Mutating a minibinder against a Caldifermentibacillus hisashii SIS domain protein

A tyrosine on a β-strand marked this site on the SIS domain-containing protein from Caldifermentibacillus hisashii, offering its backbone for strand pairing and its ring for packing. All structures and mutation effects described here came from computation, and none was measured experimentally.

Target sequence: MAAAKLINEAKYVLFFGVGDNADFCNLMVRNLRVVGKNTYFFLHRYENLRLIQEMGPKDVLFLISLSGKTPQVMEMVEEAKKREITTISLTHFTRNPLQKMAQINLYCYAPRKELNGYNVTDHTPVMIVLQASSQIYWKLY

Starting 80-residue minibinder: HSEAEELLERIKEALREVRKNGGYASIEFNDVNIFIFQSGKGFYANLEEDSDDDDDEEVLEIIEEAFEEAVEEVVEEELQ

Here is the predicted structure of the unmutated complex.
Amino acid sequence: MAAAKLINEAKYVLFFGVGDNADFCNLMVRNLRVVGKNTYFFLHRYENLRLIQEMGPKDVLFLISLSGKTPQVMEMVEEAKKREITTISLTHFTRNPLQKMAQINLYCYAPRKELNGYNVTDHTPVMIVLQASSQIYWKLY
Amino acid sequence: HSEAEELLERIKEALREVRKNGGYASIEFNDVNIFIFQSGKGFYANLEEDSDDDDDEEVLEIIEEAFEEAVEEVVEEELQ
Repeated sequence: MAAAKLINEAKYVLFFGVGDNADFCNLMVRNLRVVGKNTYFFLHRYENLRLIQEMGPKDVLFLISLSGKTPQVMEMVEEAKKREITTISLTHFTRNPLQKMAQINLYCYAPRKELNGYNVTDHTPVMIVLQASSQIYWKLY
Repeated sequence: HSEAEELLERIKEALREVRKNGGYASIEFNDVNIFIFQSGKGFYANLEEDSDDDDDEEVLEIIEEAFEEAVEEVVEEELQ
């Protein structure tokens, strides 16, 4: 997997997502720290931007947004692009603004669901894909 | 569409493989890498591609439809 190679080579790996995806970012930080990667997730915007200022082209920003349009995620990718930071996106199976800005595009099958205008999309596929990817990473590195 | 039918059969074979042996299976389709795996009773797919100028929405739609159909057929085989 090209994404796993980039993560292995990176000095810093910053994960970012909101809502349920923030919890999955914490899962990934922990899973990769087990094998010694410098992984981060920050809830507060300032901390993310401060780390981005220390990151460069061989570091990784891993962004999770099923729609690929989440405003906070789009801000992060735009800041990373200014510093040529390698960006990996994880979205649903769509062409979206986030994937057009990332260097590696990951997609998981998680079709959007709404109830009374409220987004109730099942995020279980995100968790499962990330956990399976962690297990593959552990076997490779 | 012959290409889509071939993809459907390849995905079905991959689903049967991971059901039998665990782990993951990979398929390359139009410069997209498709990783297929099982967790519990569910089947899941992760796609990976490098950034390029190809914004062909049809490729992702073909994969999505093939995956949905393949899962339905393989799950139905299990019930028999």

The binder's third strand paired with that tyrosine, target Tyr107, and with target Asn105, while its second helix lay against target Phe93 and Tyr109. Each design was compared with the parent sequence, meaning the best one so far. Residues belong to the binder unless marked as the target's.

Glu48→Val, in the third strand, was predicted to be very damaging. The glutamate had hydrogen-bonded to the backbone of target Ala2 and Ala3, at the start of a helix, and the mutant could not be placed reliably. Valine's side chain cannot accept hydrogen bonds, which probably explains the loss.

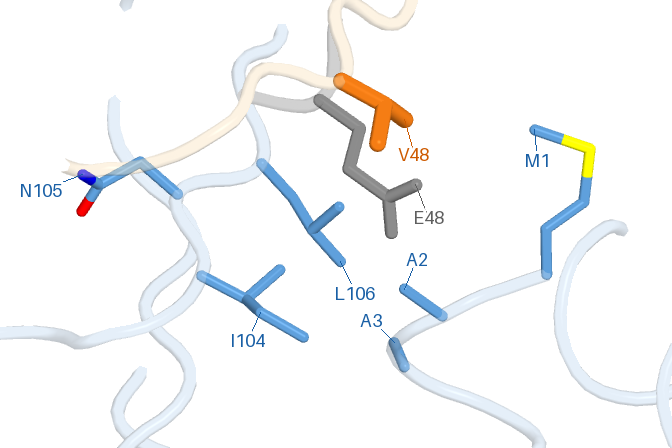
Glu48→Val near target Met1, Ala2 and Ala3, with the old side chain gray, the new one orange and target residues blue. Here and below, any dashes link polar atoms that lie close in one sampled model; a bond that most other predictions lack is treated as absent in the text.

With Asn46→Gln and Leu47→Asn in the strand and Glu64→Leu in the helix, computed binding went down sharply. The original residues had touched target Val129, Phe93, Tyr107 and Tyr109, and no dependable complex emerged. Putting polar asparagine against aromatic rings may have contributed.

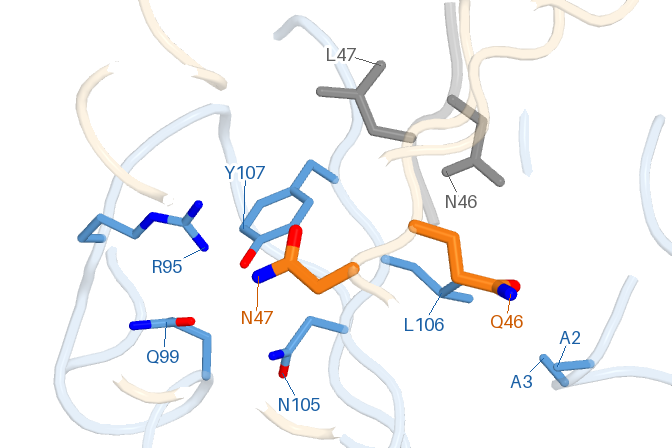
Asn46→Gln and Leu47→Asn, overlaid on the parent's pose, with target Asn105, Leu106 and Tyr107.

Tyr44→Leu with Leu47→Phe greatly decreased predicted affinity. Tyr44 had rested on target Pro125 and Ile128, and Leu47 on target Phe93 and Tyr107. The new binding mode was uncertain, so lost packing at 44 and crowding at 47 are both only possibilities.

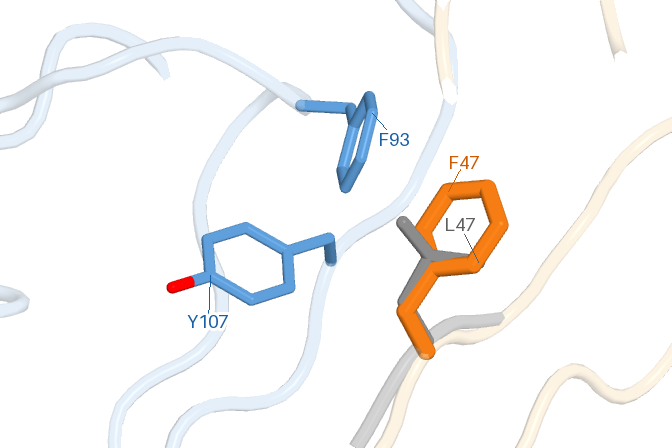
Leu47→Phe beside target Phe93 and Tyr107.

Combining Phe37→Leu, Glu48→Lys and Glu68→His was predicted to be severely damaging. Phe37, in the second strand, had touched target Ala132, and Glu68 had hydrogen-bonded to target Tyr109. No convincing arrangement was found. Lysine should suit the partly positive start of the target helix poorly, although its effect was not isolated.

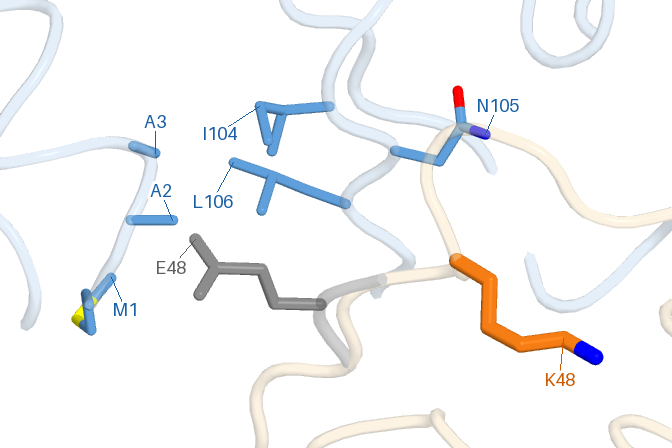
Glu48→Lys, superimposed on the parent's pose, near target Met1, Ala2 and Ala3.

Leu47→Glu and Leu60→Arg together sent computed binding far down. Both leucines had covered target Phe93 and Tyr107, one from the strand and one from the helix. The mutant had no trustworthy placement, plausibly because charges replaced a shared hydrophobic surface.

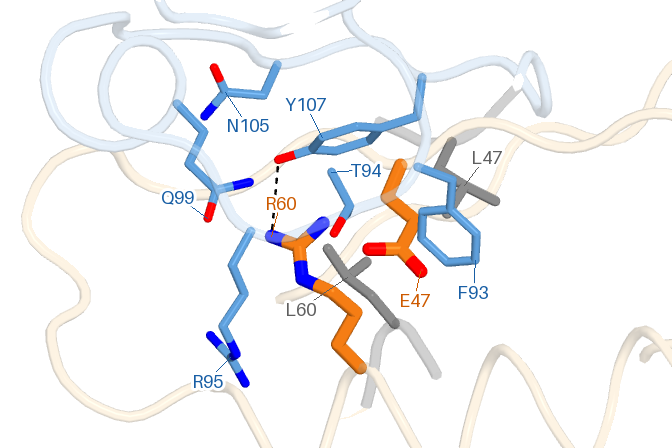
Leu47→Glu and Leu60→Arg with target Phe93, Arg95 and Tyr107.

Asp52→Lys, in the loop after the third strand, increased predicted affinity and was carried forward. Neither side chain held a steady contact with the target, but nearby Asp55 now lay against target Arg95. The benefit was presumably indirect, perhaps from easing repulsion within this very acidic loop.

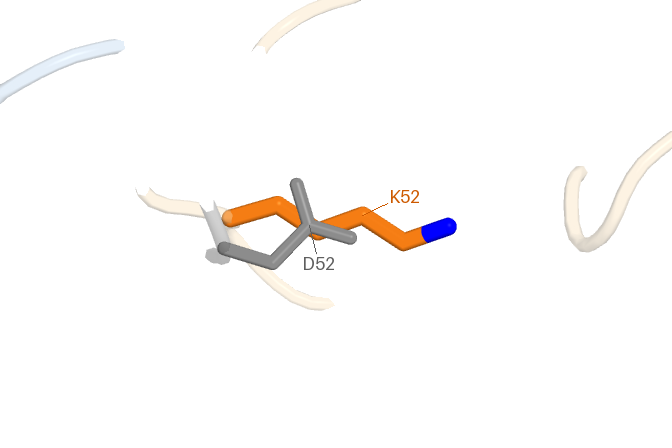
Asp52→Lys, with no target residue close enough to draw.

For Glu28→Arg, Glu64→Ala and Val75→Asn, predicted affinity decreased. Only position 64 touched the target. Alanine still reached target Phe93 but gave up packing with target Tyr109 and a hydrogen bond to target His92, possibly because it is too short. Ala45 also lost its backbone bond to target Tyr109.

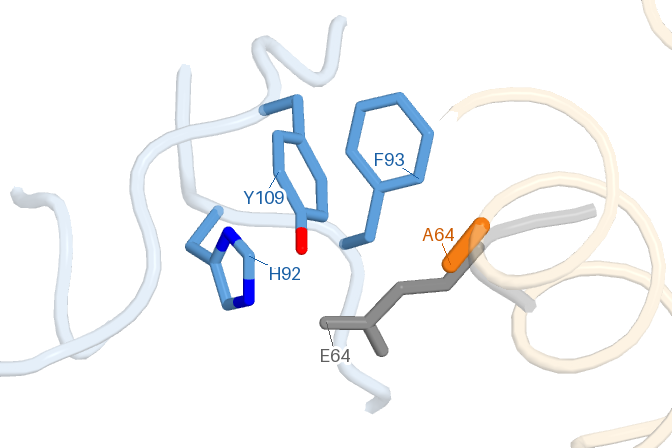
Glu64→Ala beside target His92, Phe93 and Tyr109.

Phe35→Tyr with Asn46→Leu, on neighbouring strands, was predicted to be advantageous, and both joined the parent sequence. Phe35 had no steady contact in the preceding parent, whereas tyrosine touched target Met1 and hydrogen-bonded to its backbone. Leu46 kept the contact with target Val129 and added target Met1, nonpolar surroundings that should suit leucine. Either mutation could have supplied the gain, which came despite some lost contacts, including Glu64's bond to target His92.

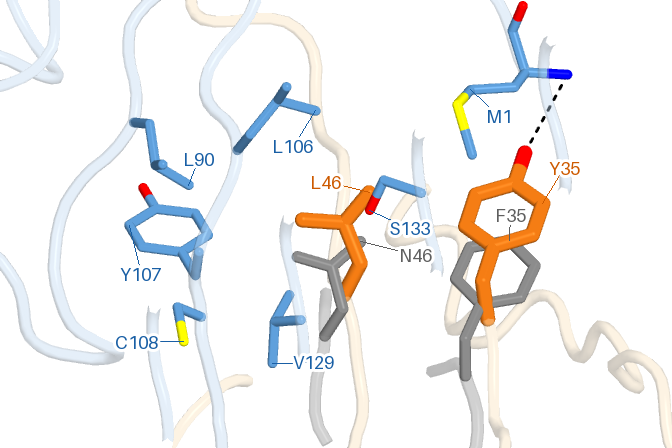
Phe35→Tyr and Asn46→Leu with target Met1, Leu106 and Val129.

Computed binding went down with Leu60→Glu in the helix. Leucine had lain against target Phe93 and Arg95, while glutamate hydrogen-bonded to target Tyr107 instead. Glu49 also lost its salt bridge to target Arg95. The new polar contacts, including a salt bridge from Asp54 to target Lys100, apparently did not compensate.

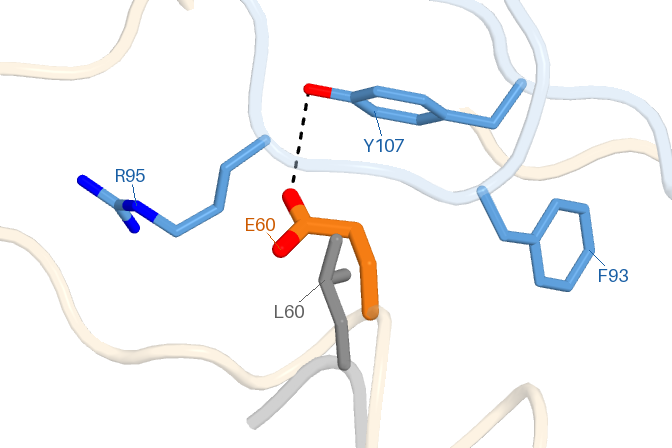
Leu60→Glu among target Phe93, Arg95 and Tyr107.

A design with Phe37→Tyr, Leu47→Ile and Glu72→Arg had lower predicted affinity. Ile47 preserved leucine's contacts, and Tyr37 added a hydrogen bond to the backbone of target Val129. Arg72, at a helix position previously clear of the target, touched target Leu115 but came close to target Arg112, so repulsion is one plausible cause.

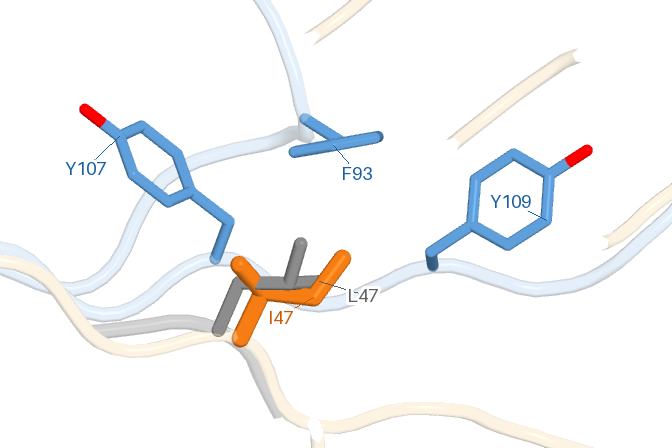
Leu47→Ile against target Phe93, Tyr107 and Tyr109.

Leu47→Val plus Glu48→Val was predicted to be highly damaging. The strand slipped: Val48 took over the pairing with target Tyr107, Val47 moved to target Leu106 and Val129, and Tyr44 left target Pro125 and Ile128. This suggests that Glu48's polar contacts had helped set the strand's register.

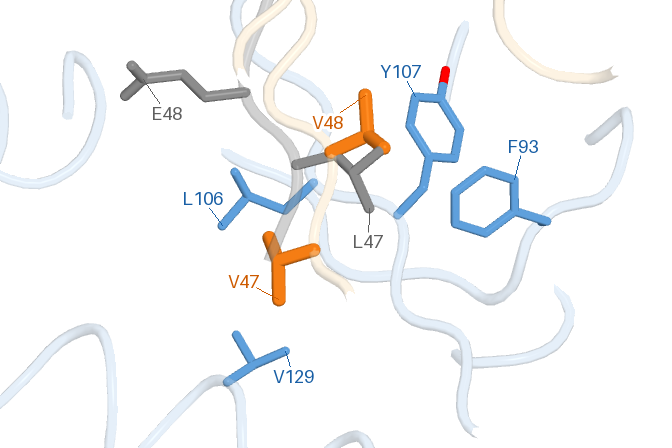
Leu47→Val and Glu48→Val, with the old binder laid onto the new pose, near target Phe93, Leu106, Tyr107 and Val129.

Glu48→Gln, Asp50→Tyr and Glu64→Ala were predicted to be tolerated together, and the parent sequence stayed unchanged. Glutamine kept the backbone bonds to target Ala2 and Ala3, suggesting that hydrogen bonding matters more there than charge. Tyr50 settled against target Ala2 and Ile104, perhaps offsetting the contact with target Tyr109 lost at position 64.

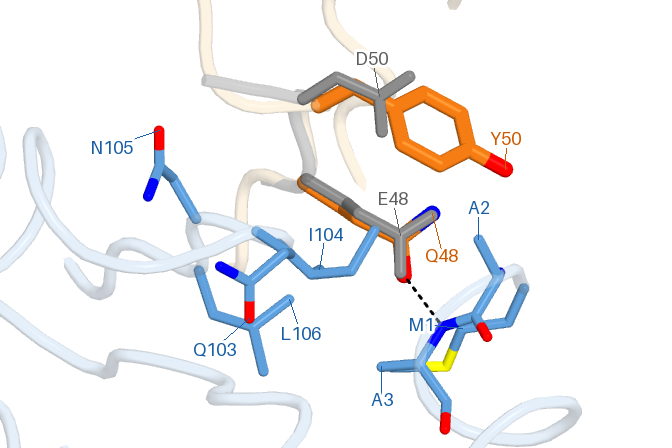
Glu48→Gln and Asp50→Tyr with target Ala2, Ala3 and Ile104.

When Leu47→Val was paired with Glu64→Ala, predicted affinity decreased steeply. Both positions kept their partners among target Phe93, Tyr107 and Tyr109, so the contacts do not explain the drop.

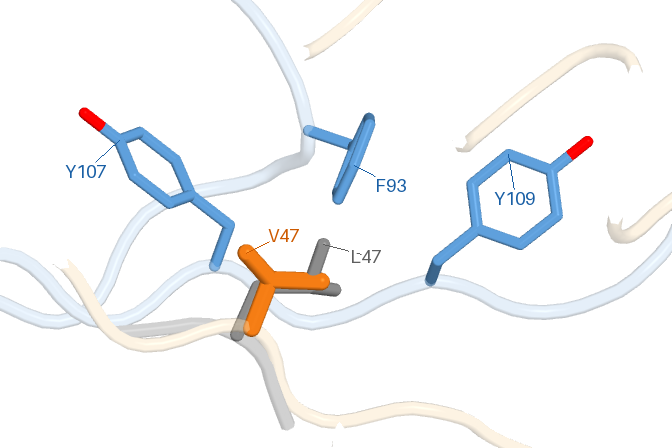
Leu47→Val beside target Phe93, Tyr107 and Tyr109.

Phe43→His, Leu47→Val and Leu79→Ala left computed binding about level and were not adopted. Val47 retained leucine's contacts, Phe43 had only grazed target Pro111, and position 79 stayed off the interface. Valine could evidently be accommodated at 47 in this design, which kept Glu48 and Glu64.

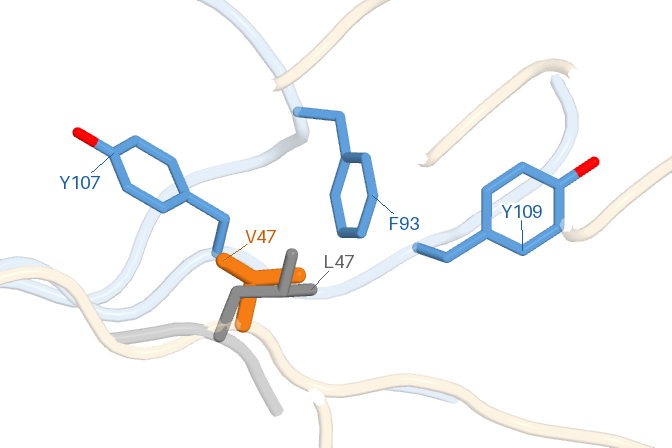
Leu47→Val with target Phe93, Tyr107 and Tyr109.

Glu64→Gly alone caused a large decrease in predicted affinity. Glutamate had leaned on target Phe93 and Tyr109, which glycine hardly reached. Removing the side chain probably cost packing, and glycine may also have destabilized the helix.

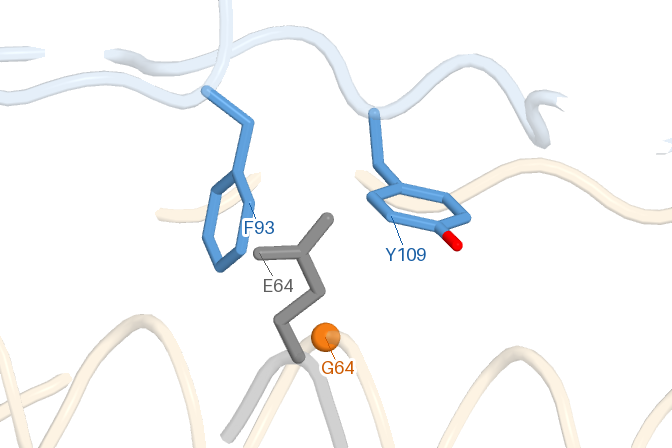
Glu64→Gly next to target Phe93 and Tyr109.

The set Gly42→Ser, Glu57→Ile and Glu64→Gln was predicted to be damaging. Ile57 still touched target Arg95, Gln64 still met target Phe93 and Tyr109, and Ser42 merely brushed target Lys113. These similar contacts offer no clear cause.

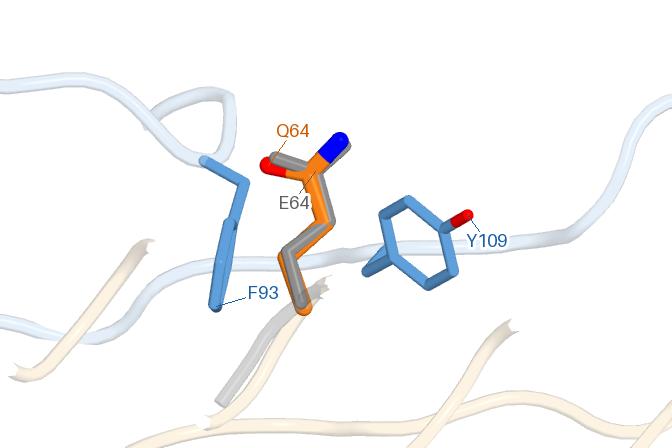
Glu64→Gln beside target Phe93 and Tyr109.

With Asn30→Arg, Ala45→Pro and Leu47→Val, computed binding went up, and this became the parent sequence. Proline, which has no amide hydrogen, gave up alanine's backbone bond to target Tyr109 but packed against both that ring and target Phe93. Val47 kept the strand pairing, and Arg30 sat in a loop without steady target contact. Proline's added packing is a reasonable explanation, though it was never tested alone.

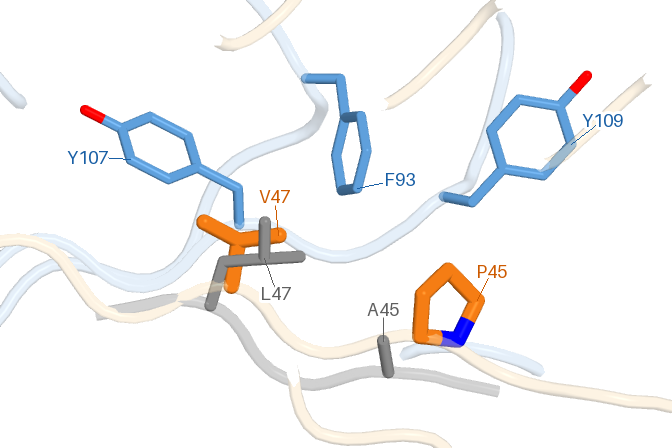
Ala45→Pro and Leu47→Val against target Phe93, Tyr107 and Tyr109.

Asp50→Ser with Asp56→Ile was predicted to be tolerated, without a gain, and was not kept. Ser50 only skimmed target Ile104, where aspartate had packed, and loop residue 56 traded a backbone bond to target Arg95 for contact with target Tyr107. Glu57 replaced Glu49 in the salt bridge to target Arg95, and the exchanges seemingly balanced out.

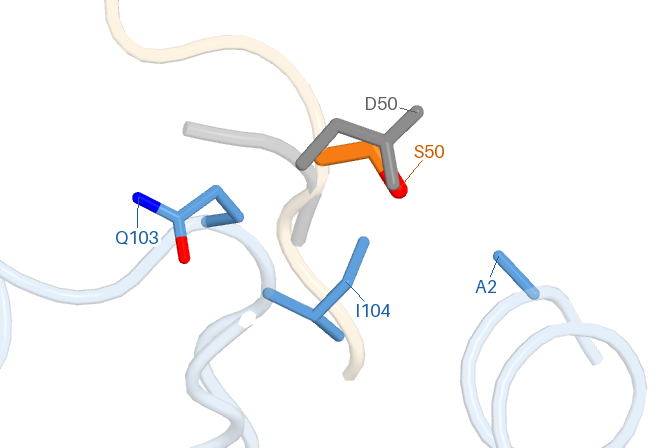
Asp50→Ser near target Ala2, Gln103 and Ile104.

The best design overall carried Asn30→Arg, Phe35→Tyr, Ala45→Pro, Asn46→Leu, Leu47→Val and Asp52→Lys. Its predicted binding was far better than that of the start, and its interface was modelled with confidence.

Its sequence: HSEAEELLERIKEALREVRKNGGYASIEFRDVNIYIFQSGKGFYPLVEEDSKDDDDEEVLEIIEEAFEEAVEEVVEEELQ

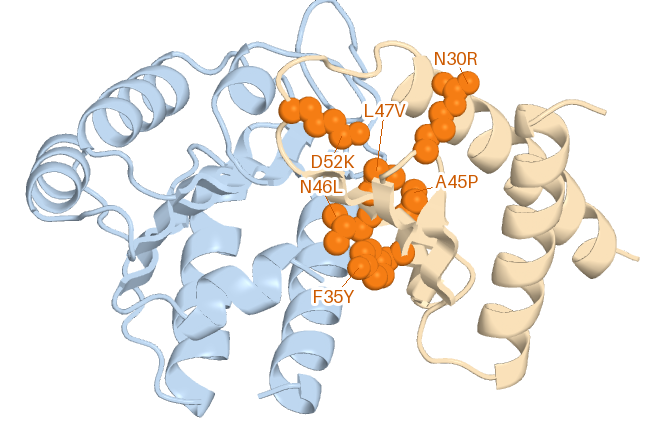
The whole final complex, with the target pale blue, the binder pale orange and side chains that differ from the start as orange spheres.

For this target, the predictions favor a strand that pairs with target Tyr107 and Asn105 through positions 47 and 49, with a hydrogen-bond acceptor at 48 facing the backbone of target Ala2 and Ala3. Glutamate served there, as did glutamine in one combination. Over target Phe93, Tyr107 and Tyr109, they favor leucine or, depending on its neighbours, valine at 47, along with Leu60 and the long side chain of Glu64. Tyr35, Pro45 and Leu46 arrived in advantageous combinations, Lys52 seemed to help indirectly, and Phe37 and Tyr44 covered the target helix spanning Pro125 to Ile136.

The predictions argue against valine at 48, glutamate at 60 and glycine at 64. With less certainty, since other mutations came with them, they also disfavor polar or aromatic residues at 47, lysine at 48, arginine at 72 and alanine at 64, especially alongside Val47.